# Case Study: A Minibinder for a YopX Protein Domain

The target is a YopX protein domain-containing protein from Pseudoalteromonas, and the sequence shown may be one domain of it.

Target sequence: MKLIGTFQIQDWQEAPDFSLGKHITFKTAQIKQVYTGDLHGQSWVKYQLVYDESGNAQFNGVEFIDGIFKDTVCKLTLMHTGKFVDGIASSQFTVIACEPFTQLKNTNGKFTSASEGKAQYQIGE

Starting binder, 84 residues: GKRKIYVYRVDSITLGEGMRLVREKAEELGIKHLILIDVVEDSANIAILDGDSIRYLYAEVSSEADVDRIIASFPEFNEVIRVN

Predicted structure:
Amino acid sequence: MKLIGTFQIQDWQEAPDFSLGKHITFKTAQIKQVYTGDLHGQSWVKYQLVYDESGNAQFNGVEFIDGIFKDTVCKLTLMHTGKFVDGIASSQFTVIACEPFTQLKNTNGKFTSASEGKAQYQIGE
Amino acid sequence: GKRKIYVYRVDSITLGEGMRLVREKAEELGIKHLILIDVVEDSANIAILDGDSIRYLYAEVSSEADVDRIIASFPEFNEVIRVN
Repeated sequence: MKLIGTFQIQDWQEAPDFSLGKHITFKTAQIKQVYTGDLHGQSWVKYQLVYDESGNAQFNGVEFIDGIFKDTVCKLTLMHTGKFVDGIASSQFTVIACEPFTQLKNTNGKFTSASEGKAQYQIGE
Repeated sequence: GKRKIYVYRVDSITLGEGMRLVREKAEELGIKHLILIDVVEDSANIAILDGDSIRYLYAEVSSEADVDRIIASFPEFNEVIRVN
């Protein structure tokens, strides 16, 4: 069971957390997104990010998706591990919860950002 | 301090580009509060620097009135510079 499509970042709020000298900066982000494709709906994301001096980052966090798949309400919780390199975000994630499609639980997925705050997603295998 | 909005019509800005550009422009201007709005076709990508916090917004726009409405939603930013 594989879900594919696009999401659009609607609102990305990023705030400083703390810095270690001049080289490493910790930040947090709260994000709202809209899903299209196999999932239609919205999501909320919380990331923590570690930026280097080049403006690249590693991040992890959790996403909740409240969507519709095949005319059925589909709610997912994802755990992300990702990176932000040269303006491009990508993530490998695990589905830690999915209702009512519990066969997606403990499956993997990914996203890769595209232009204009959009990203392509793939959930499941 | 000074609070400025710049409105551009350039190629679409990725989230990373918008966040970098708003910091670079604010540093160049010596200010800590800056909004960059990039209007491309029927959308606006908005990068907001407010002190140490940064925000990116995406909005659909269909007219100049929609752009004006976005600008008006930031009443504390009363200096608006339109670049072409």

Structures and outcomes alike are computed: each verdict rests on how the interface looked in a predicted model, and nothing was measured.

## Strand 4 opposite Asp11

The first step combined p.Leu57Phe with p.Arg82Glu. Leu57, on the binder's strand 4, lay against the target's Asp11, while Arg82, on strand 5, had no steady target contact. Under the p.Leu57Phe and p.Arg82Glu variant, interaction with the target was predicted to be disfavoured, so the starting design remained the best design so far. The model did not place the variant reliably, so its contacts cannot be read. Phenylalanine's greater bulk beside Asp11 is one possible cause.

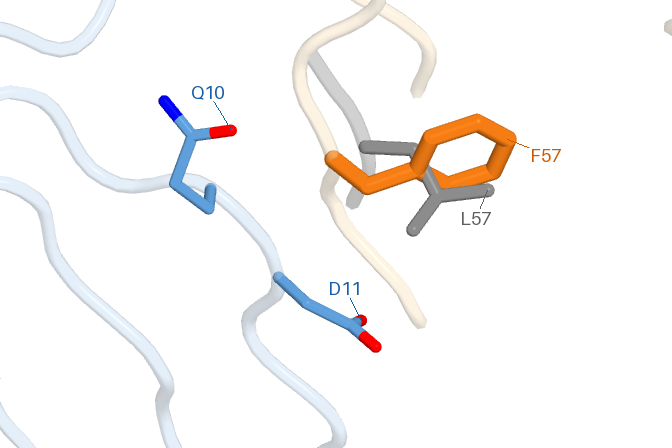
Binder p.Leu57Phe, old side chain gray and new one orange, near the target's Gln10 and Asp11 in blue. Only one of the repeated predictions is pictured each time, with dashes for its possible hydrogen bonds; the text follows the consensus of the predictions, so the two can differ.

The second step joined p.Met19Tyr, on helix 1, to p.Arg55Glu, on strand 4. Met19 packed against the target's Trp12 and Glu14; Arg55 formed a salt bridge with the target's Asp11 and packed on its Gln13. Binding of this binder to the target, given both replacements, was predicted to drop sharply, and the best design so far was kept. No trustworthy pose emerged. Glutamate would bring negative charge towards Asp11, a likely source of repulsion.

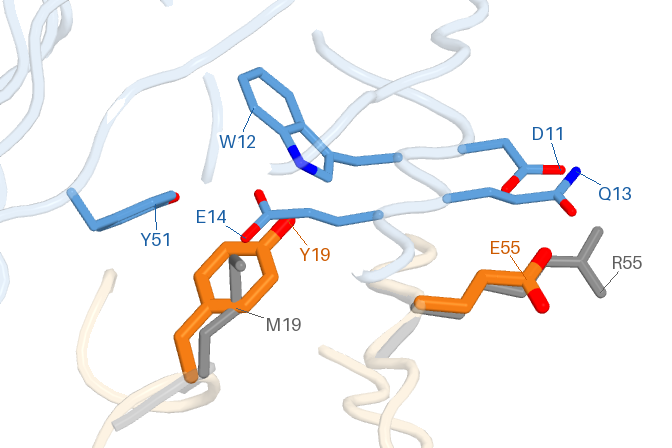
Binder p.Met19Tyr and p.Arg55Glu, laid onto the earlier design's pose, with the target's Asp11, Trp12, Gln13, Glu14 and Tyr51.

## The start of strand 4, near Pro16

The third step paired p.Ser53Asn with p.Phe77Tyr. Ser53, at the start of strand 4, only lightly met the target's Glu14, Ala15 and Pro16. Phe77 sat in a loop without steady target contact. The p.Ser53Asn and p.Phe77Tyr variant's engagement with the target was predicted to intensify, and it became the best design so far. Asn53 made the same light contacts and Tyr77 made none, so the contacts do not explain the gain.

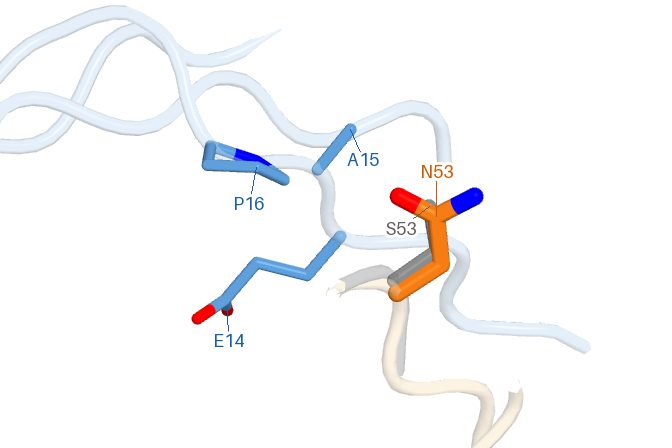
Binder p.Ser53Asn beside the target's Glu14, Ala15 and Pro16.

## Strand 4, from Pro16 to Gln8

The next step tested p.Arg55Lys with p.Leu57Phe. Arg55 still held its salt bridge with the target's Asp11 and its packing on Gln13; Leu57 still lay against Asp11. Under this double variant, interaction with the target was predicted to be strongly disfavoured, and neither replacement was carried forward. The new contacts could not be modelled with confidence. Lysine keeps the positive charge, so charge alone was evidently not enough to protect this pair of replacements.

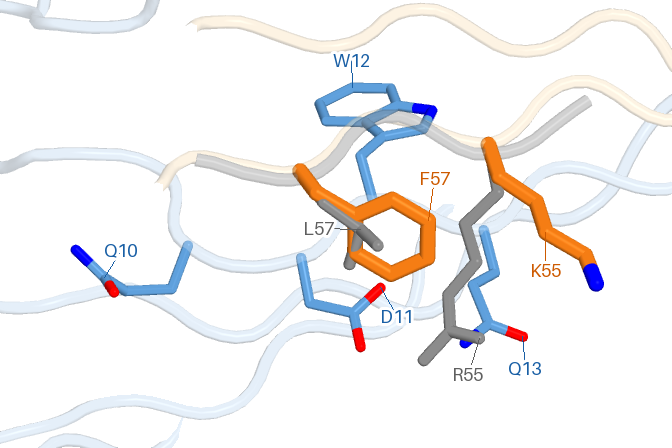
Binder p.Arg55Lys and p.Leu57Phe near the target's Gln10, Asp11, Trp12 and Gln13.

Three strand 4 replacements followed together: p.Ile54His, p.Arg55Asn and p.Tyr58Gln. Ile54 shared a backbone hydrogen bond with the target's Glu14, Arg55 bridged to Asp11, and Tyr58 packed on Gln8 and Gln10 while pairing with Gln10 through the backbone. Binding of this binder to the target, given all three, was predicted to fall heavily, leaving the best design so far unchanged. The variant's pose was too uncertain to interpret. Asparagine has no charge with which to answer Asp11, which may have contributed.

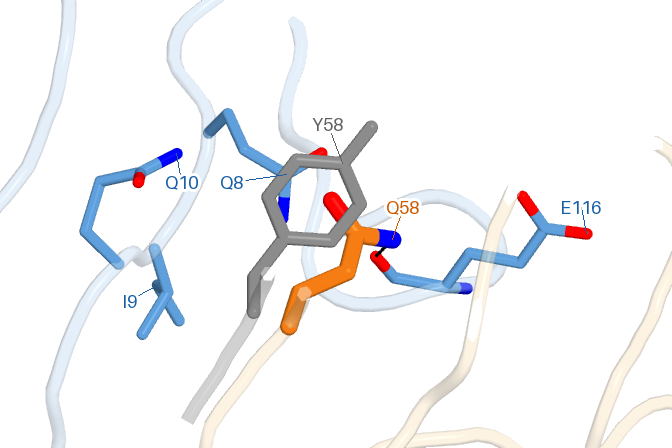
Binder p.Tyr58Gln with the target's Gln8, Ile9, Gln10 and Glu116.

The following step made p.Asn53Ser, restoring the starting residue, and p.Glu76Asp. Asn53 lightly met the target's Glu14, Ala15 and Pro16; Glu76, in a loop, had no steady target contact. The p.Asn53Ser and p.Glu76Asp variant's engagement with the target was predicted to fade, so Asn53 and Glu76 stayed. This agrees with the earlier gain from Asn53 but does not isolate it, and without a dependable pose the cause remains open.

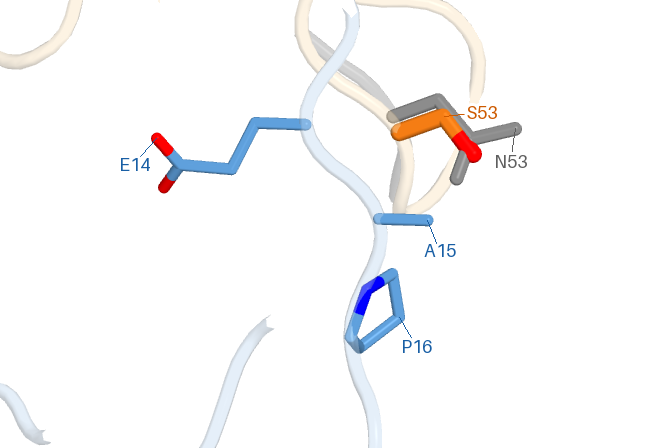
Binder p.Asn53Ser beside the target's Glu14, Ala15 and Pro16.

Next came p.Asn53Thr with p.Tyr58Pro, replacing the lightly touching Asn53 and the Tyr58 that packed on the target's Gln8 and Gln10 and paired with Gln10's backbone. Under the p.Asn53Thr and p.Tyr58Pro variant, interaction with the target was predicted to be disfavoured, and both replacements were dropped. Thr53 packed on Ala15, but Pro58 lost the backbone bond, touching Ile9 and Gln10 instead, and Tyr56 lost its packing on Trp12. Proline, which lacks a backbone N–H, probably suits a paired strand poorly.

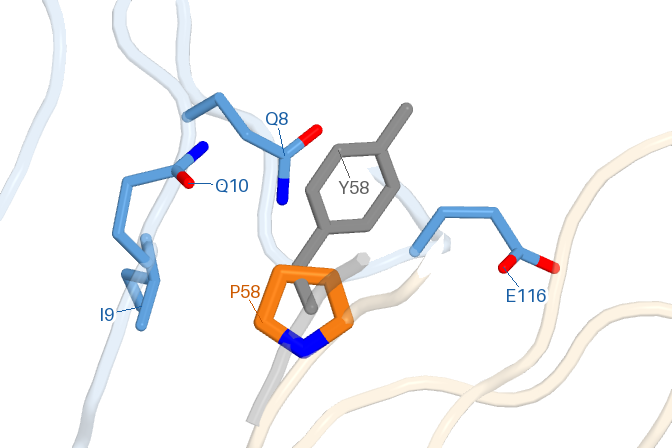
Binder p.Tyr58Pro with the target's Gln8, Ile9, Gln10 and Glu116.

## Tyr56 and Tyr58

The next step made p.Arg23Asn and p.Tyr56Phe. Arg23, on helix 1, lay near the target's Lys27, like charge facing like. Tyr56 packed on the target's Ile9 and Trp12, paired with Trp12 through the backbone, and used its side chain to bond to the backbone of Glu116. Binding of this binder to the target, given these replacements, was predicted to drop, and the best design so far stood. Phe56 retained only the backbone pairing, and Ser12 lost its packing on Glu116. The missing hydroxyl probably mattered, since phenylalanine cannot make the side-chain hydrogen bond.

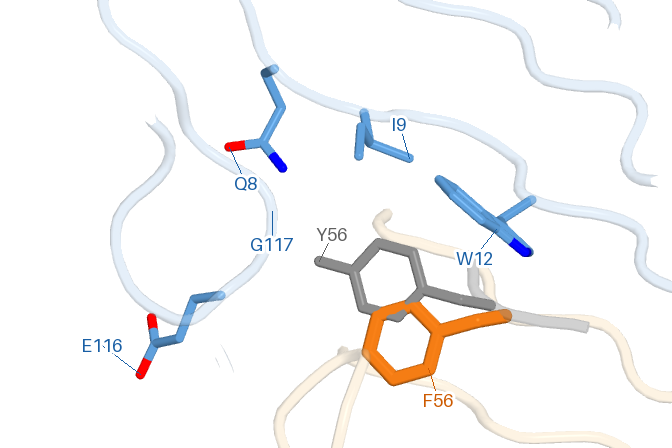
Binder p.Tyr56Phe with the target's Gln8, Ile9, Trp12, Glu116 and Gly117.

A loop replacement, p.Ile13Leu, was then combined with p.Tyr58Lys. Ile13 brushed the target's Glu116; Tyr58 packed on Gln8 and Gln10 and paired with Gln10's backbone. The p.Ile13Leu and p.Tyr58Lys variant's engagement with the target was predicted to fade, and neither change was kept. Lys58 held the backbone bond and Gln8 but no longer packed on Gln10. Leu13 had no steady contact, Ser12 lost Glu116, and Tyr56 lost Ile9 and Trp12. Loss of the aromatic ring at 58 may be part of the reason.

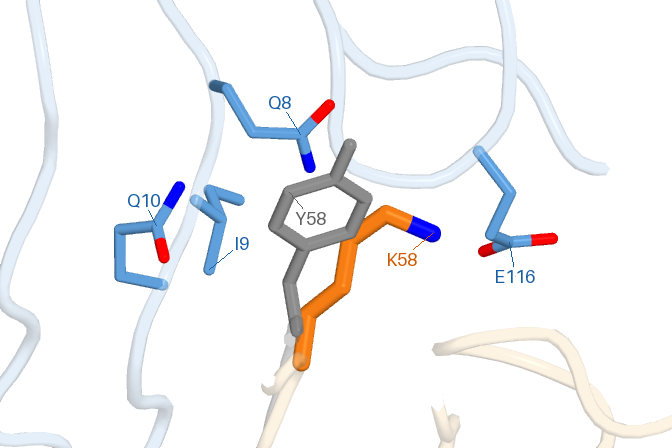
Binder p.Tyr58Lys with the target's Gln8, Ile9, Gln10 and Glu116.

## Helix 1 beside Trp12

The next step joined p.Leu15Phe to p.Arg55Asp. Leu15, on helix 1, packed on the target's Ile9 and Trp12, and Arg55 held its salt bridge with Asp11. Under the p.Leu15Phe and p.Arg55Asp variant, interaction with the target was predicted to be strongly disfavoured, so the best design so far remained. The pose was again unreliable. Aspartate facing the target's Asp11 would set negative against negative, a plausible contributor.

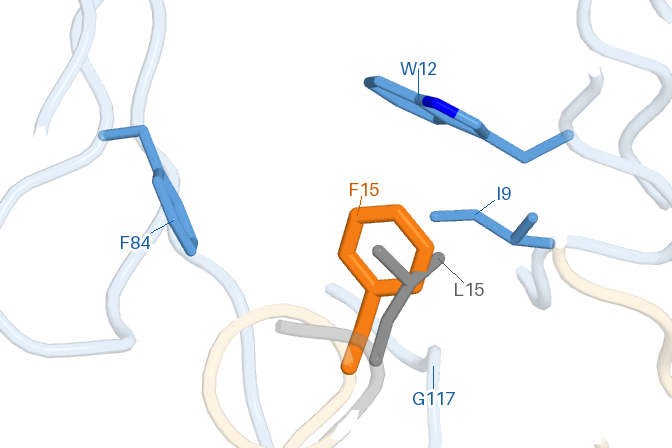
Binder p.Leu15Phe near the target's Ile9, Trp12, Phe84 and Gly117.

Then p.Arg23Leu was made with p.Ala47Phe. Arg23 still lay near the target's Lys27, and Ala47, on strand 3, had no steady target contact. Binding of this binder to the target, given both, was predicted to rise greatly, and both were carried forward. Neither new residue touched the target steadily. Leu15 gained a backbone bond with Glu116, while Tyr56's side chain bonded to Gln8 instead of Glu116's backbone. Removing like charge near Lys27 may have helped, although p.Arg23Asn did so earlier without a gain, alongside p.Tyr56Phe.

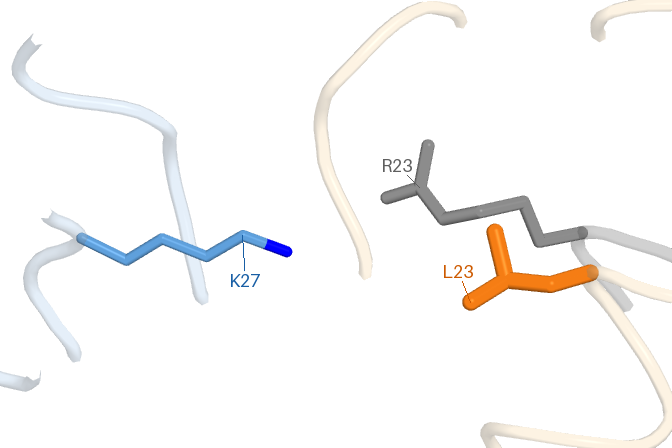
Binder p.Arg23Leu near the target's Lys27.

The following step made p.Arg3Lys, p.Met19Lys and p.Asp38Phe. Met19 packed on the target's Trp12; Arg3 and Asp38, on strands 1 and 2, had no steady target contact. The triple variant's engagement with the target was predicted to intensify, and it became the best design so far. Lys19 formed a salt bridge with Glu14 and a hydrogen bond to Tyr51, opposite charge probably helping. Elsewhere, Ile13's backbone bonded to Glu116, Thr14 packed on Ser115 and Val40 on Glu116, while Leu15 lost Ile9 and its backbone bond, and Thr14 lost its bond to Gly87.

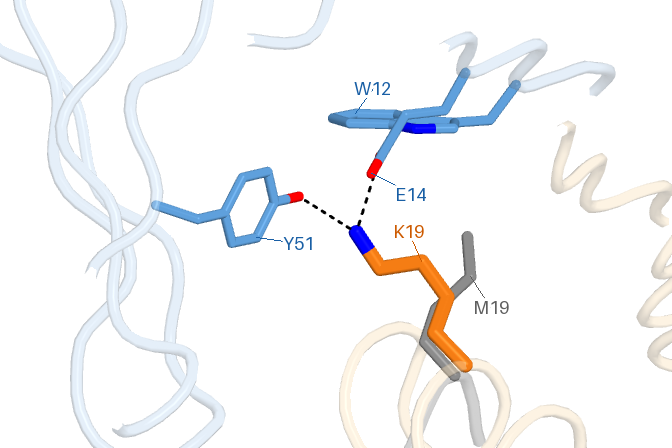
Binder p.Met19Lys with the target's Trp12, Glu14 and Tyr51.

## The rim, from Pro16 to Glu116

The next step combined p.Asp11Met, p.Ser43Asp and p.Asp52Trp. The binder's own Asp11 and Ser43 lightly met the target's Glu116, and Asp52 packed on Pro16. Under this triple variant, interaction with the target was predicted to be strongly disfavoured, and nothing was carried forward. Met11 still brushed Glu116, Asp43 gained a salt bridge with Lys118, and Trp52 still packed on Pro16. These contacts do not explain the fall.

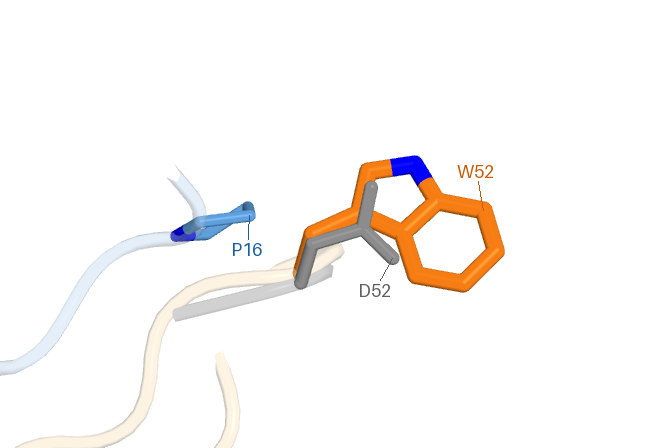
Binder p.Asp52Trp beside the target's Pro16.

Then came p.Ser12Ala and p.Lys19Glu. Ser12 lightly met the target's Ser115 and Glu116; Lys19 held its salt bridge with Glu14 and its bond to Tyr51. Binding of this binder to the target, given these replacements, was predicted to drop, and the best design so far was retained. Glu19 faced Glu14 with like charge, probably unfavorable. Ala12 kept only Glu116, and Ile13 lost its backbone bond there.

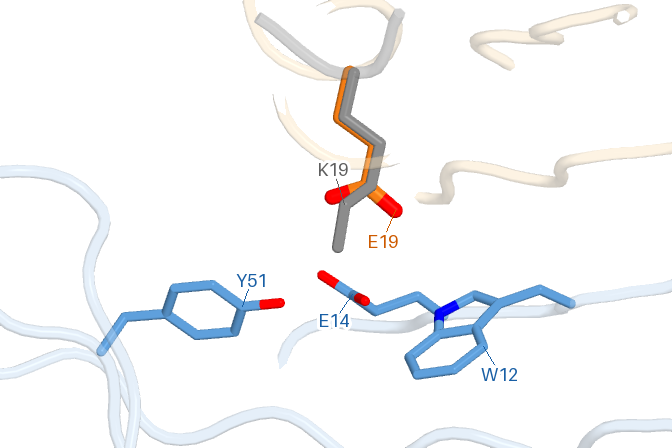
Binder p.Lys19Glu with the target's Trp12, Glu14 and Tyr51.

## Strand and helix around Trp12 and Glu116

The next step made p.Asp11Glu, p.Ser12Asn and p.Tyr56Trp. The binder's Asp11 and Ser12 had only light contacts. Tyr56 packed on the target's Ile9, Trp12 and Gly117, paired with Trp12's backbone, and bonded through its side chain to Glu116's backbone. The triple variant's engagement with the target was predicted to fade markedly, and Tyr56 stayed. Trp56 kept the packing and pairing and added Glu116, but lost the side-chain bond. Asn12 bonded to Ser115, Ser43 and Asn45 bonded to Glu116, and Tyr58 packed on it, while Glu11 lost contact and Ile13 its backbone bond. Tryptophan's extra bulk may have cost more than these contacts returned.

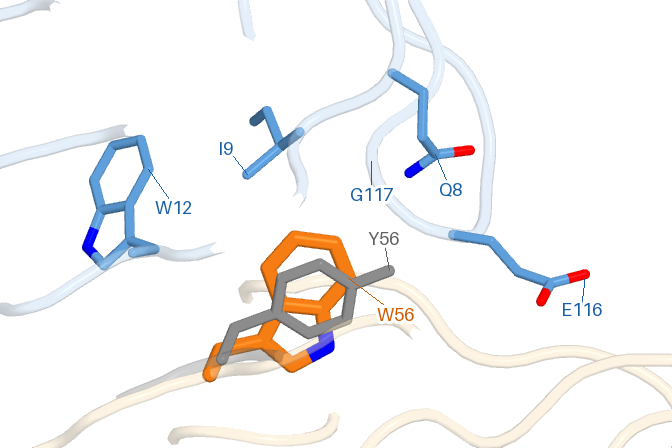
Binder p.Tyr56Trp with the target's Gln8, Ile9, Trp12, Glu116 and Gly117.

Strand 4 was then changed by p.Ile54Leu, p.Arg55Leu and p.Tyr56Phe. Ile54 paired with the target's Glu14, Arg55 bridged to Asp11 and packed on Gln13, and Tyr56 made the contacts just described. Under this triple variant, interaction with the target was predicted to be strongly disfavoured, and the best design so far held. Leu54 kept its pairing and Phe56 its packing, but the salt bridge and Tyr56's side-chain bond were gone, the likeliest reason. Tyr58 gained a bond to Lys118; Thr14 lost Ser115 and Asn53 lost Ala15.

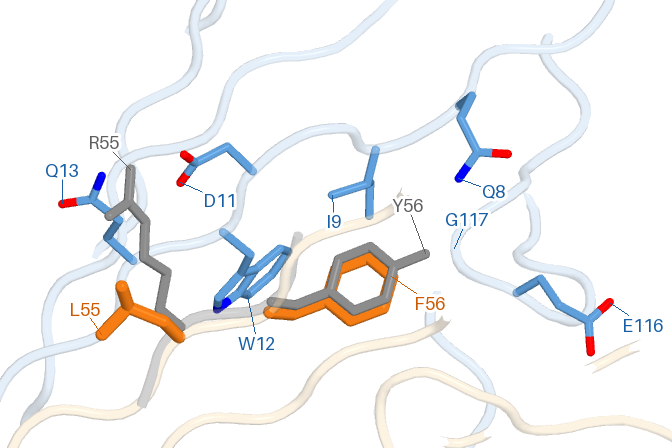
Binder p.Tyr56Phe and p.Arg55Leu with the target's Gln8, Ile9, Asp11, Trp12, Gln13, Glu116 and Gly117.

Another step paired p.Leu15Thr with p.Asn45Phe. Leu15 packed on the target's Trp12, and Asn45, on strand 3, on Glu116. Binding of this binder to the target, given both, was predicted to drop sharply, and neither was kept. Thr15 only grazed Phe84 and Gly117, while Phe45 still packed on Glu116. Ile13 and Val40 lost Glu116, and Tyr56 lost Gly117. Threonine is smaller and more polar than leucine, probably a poorer partner for Trp12.

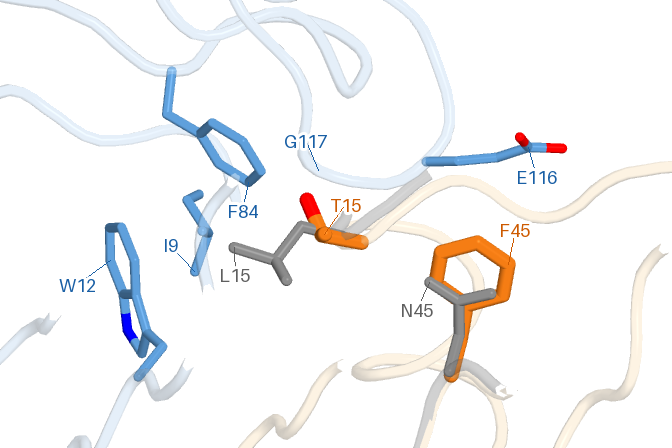
Binder p.Leu15Thr and p.Asn45Phe with the target's Ile9, Trp12, Phe84, Glu116 and Gly117.

The overall best was the design carrying p.Arg3Lys, p.Met19Lys, p.Arg23Leu, p.Asp38Phe, p.Ala47Phe, p.Ser53Asn and p.Phe77Tyr, predicted to bind far better than the start.

Best design: GKKKIYVYRVDSITLGEGKRLVLEKAEELGIKHLILIFVVEDSANIFILDGDNIRYLYAEVSSEADVDRIIASFPEYNEVIRVN

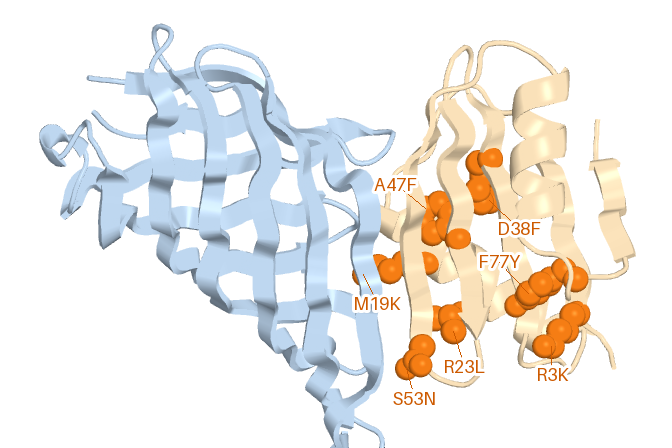
The whole complex, target pale blue and binder pale orange, with side chains that differ from the start as orange spheres.

## What this target wants from a binder

The predictions favor a binder whose strand 4 pairs with the target's Gln10, Trp12 and Glu14. Position 56 favors tyrosine, which offers both an aromatic face and a hydroxyl; phenylalanine and tryptophan both fared worse. Position 58 also favors tyrosine over glutamine, proline or lysine. Position 55 favors arginine opposite Asp11: acidic, neutral and even lysine variants fell. Leucine remains the safer choice at 57, and asparagine at 53.

On helix 1, position 15 favors leucine against Trp12, and position 19 favors lysine near Glu14 and Tyr51, where glutamate is best avoided. Position 23 lies near Lys27, so positive charge there is doubtful, and leucine belonged to the better design.

Every step changed at least two residues, so these preferences are shared evidence, not isolated effects. Some gains came with residues that never touched the target, and some variants gained contacts yet fell. The predictions favor keeping the strand pairing, matching charge with opposite charge, and not judging a replacement by its number of contacts alone.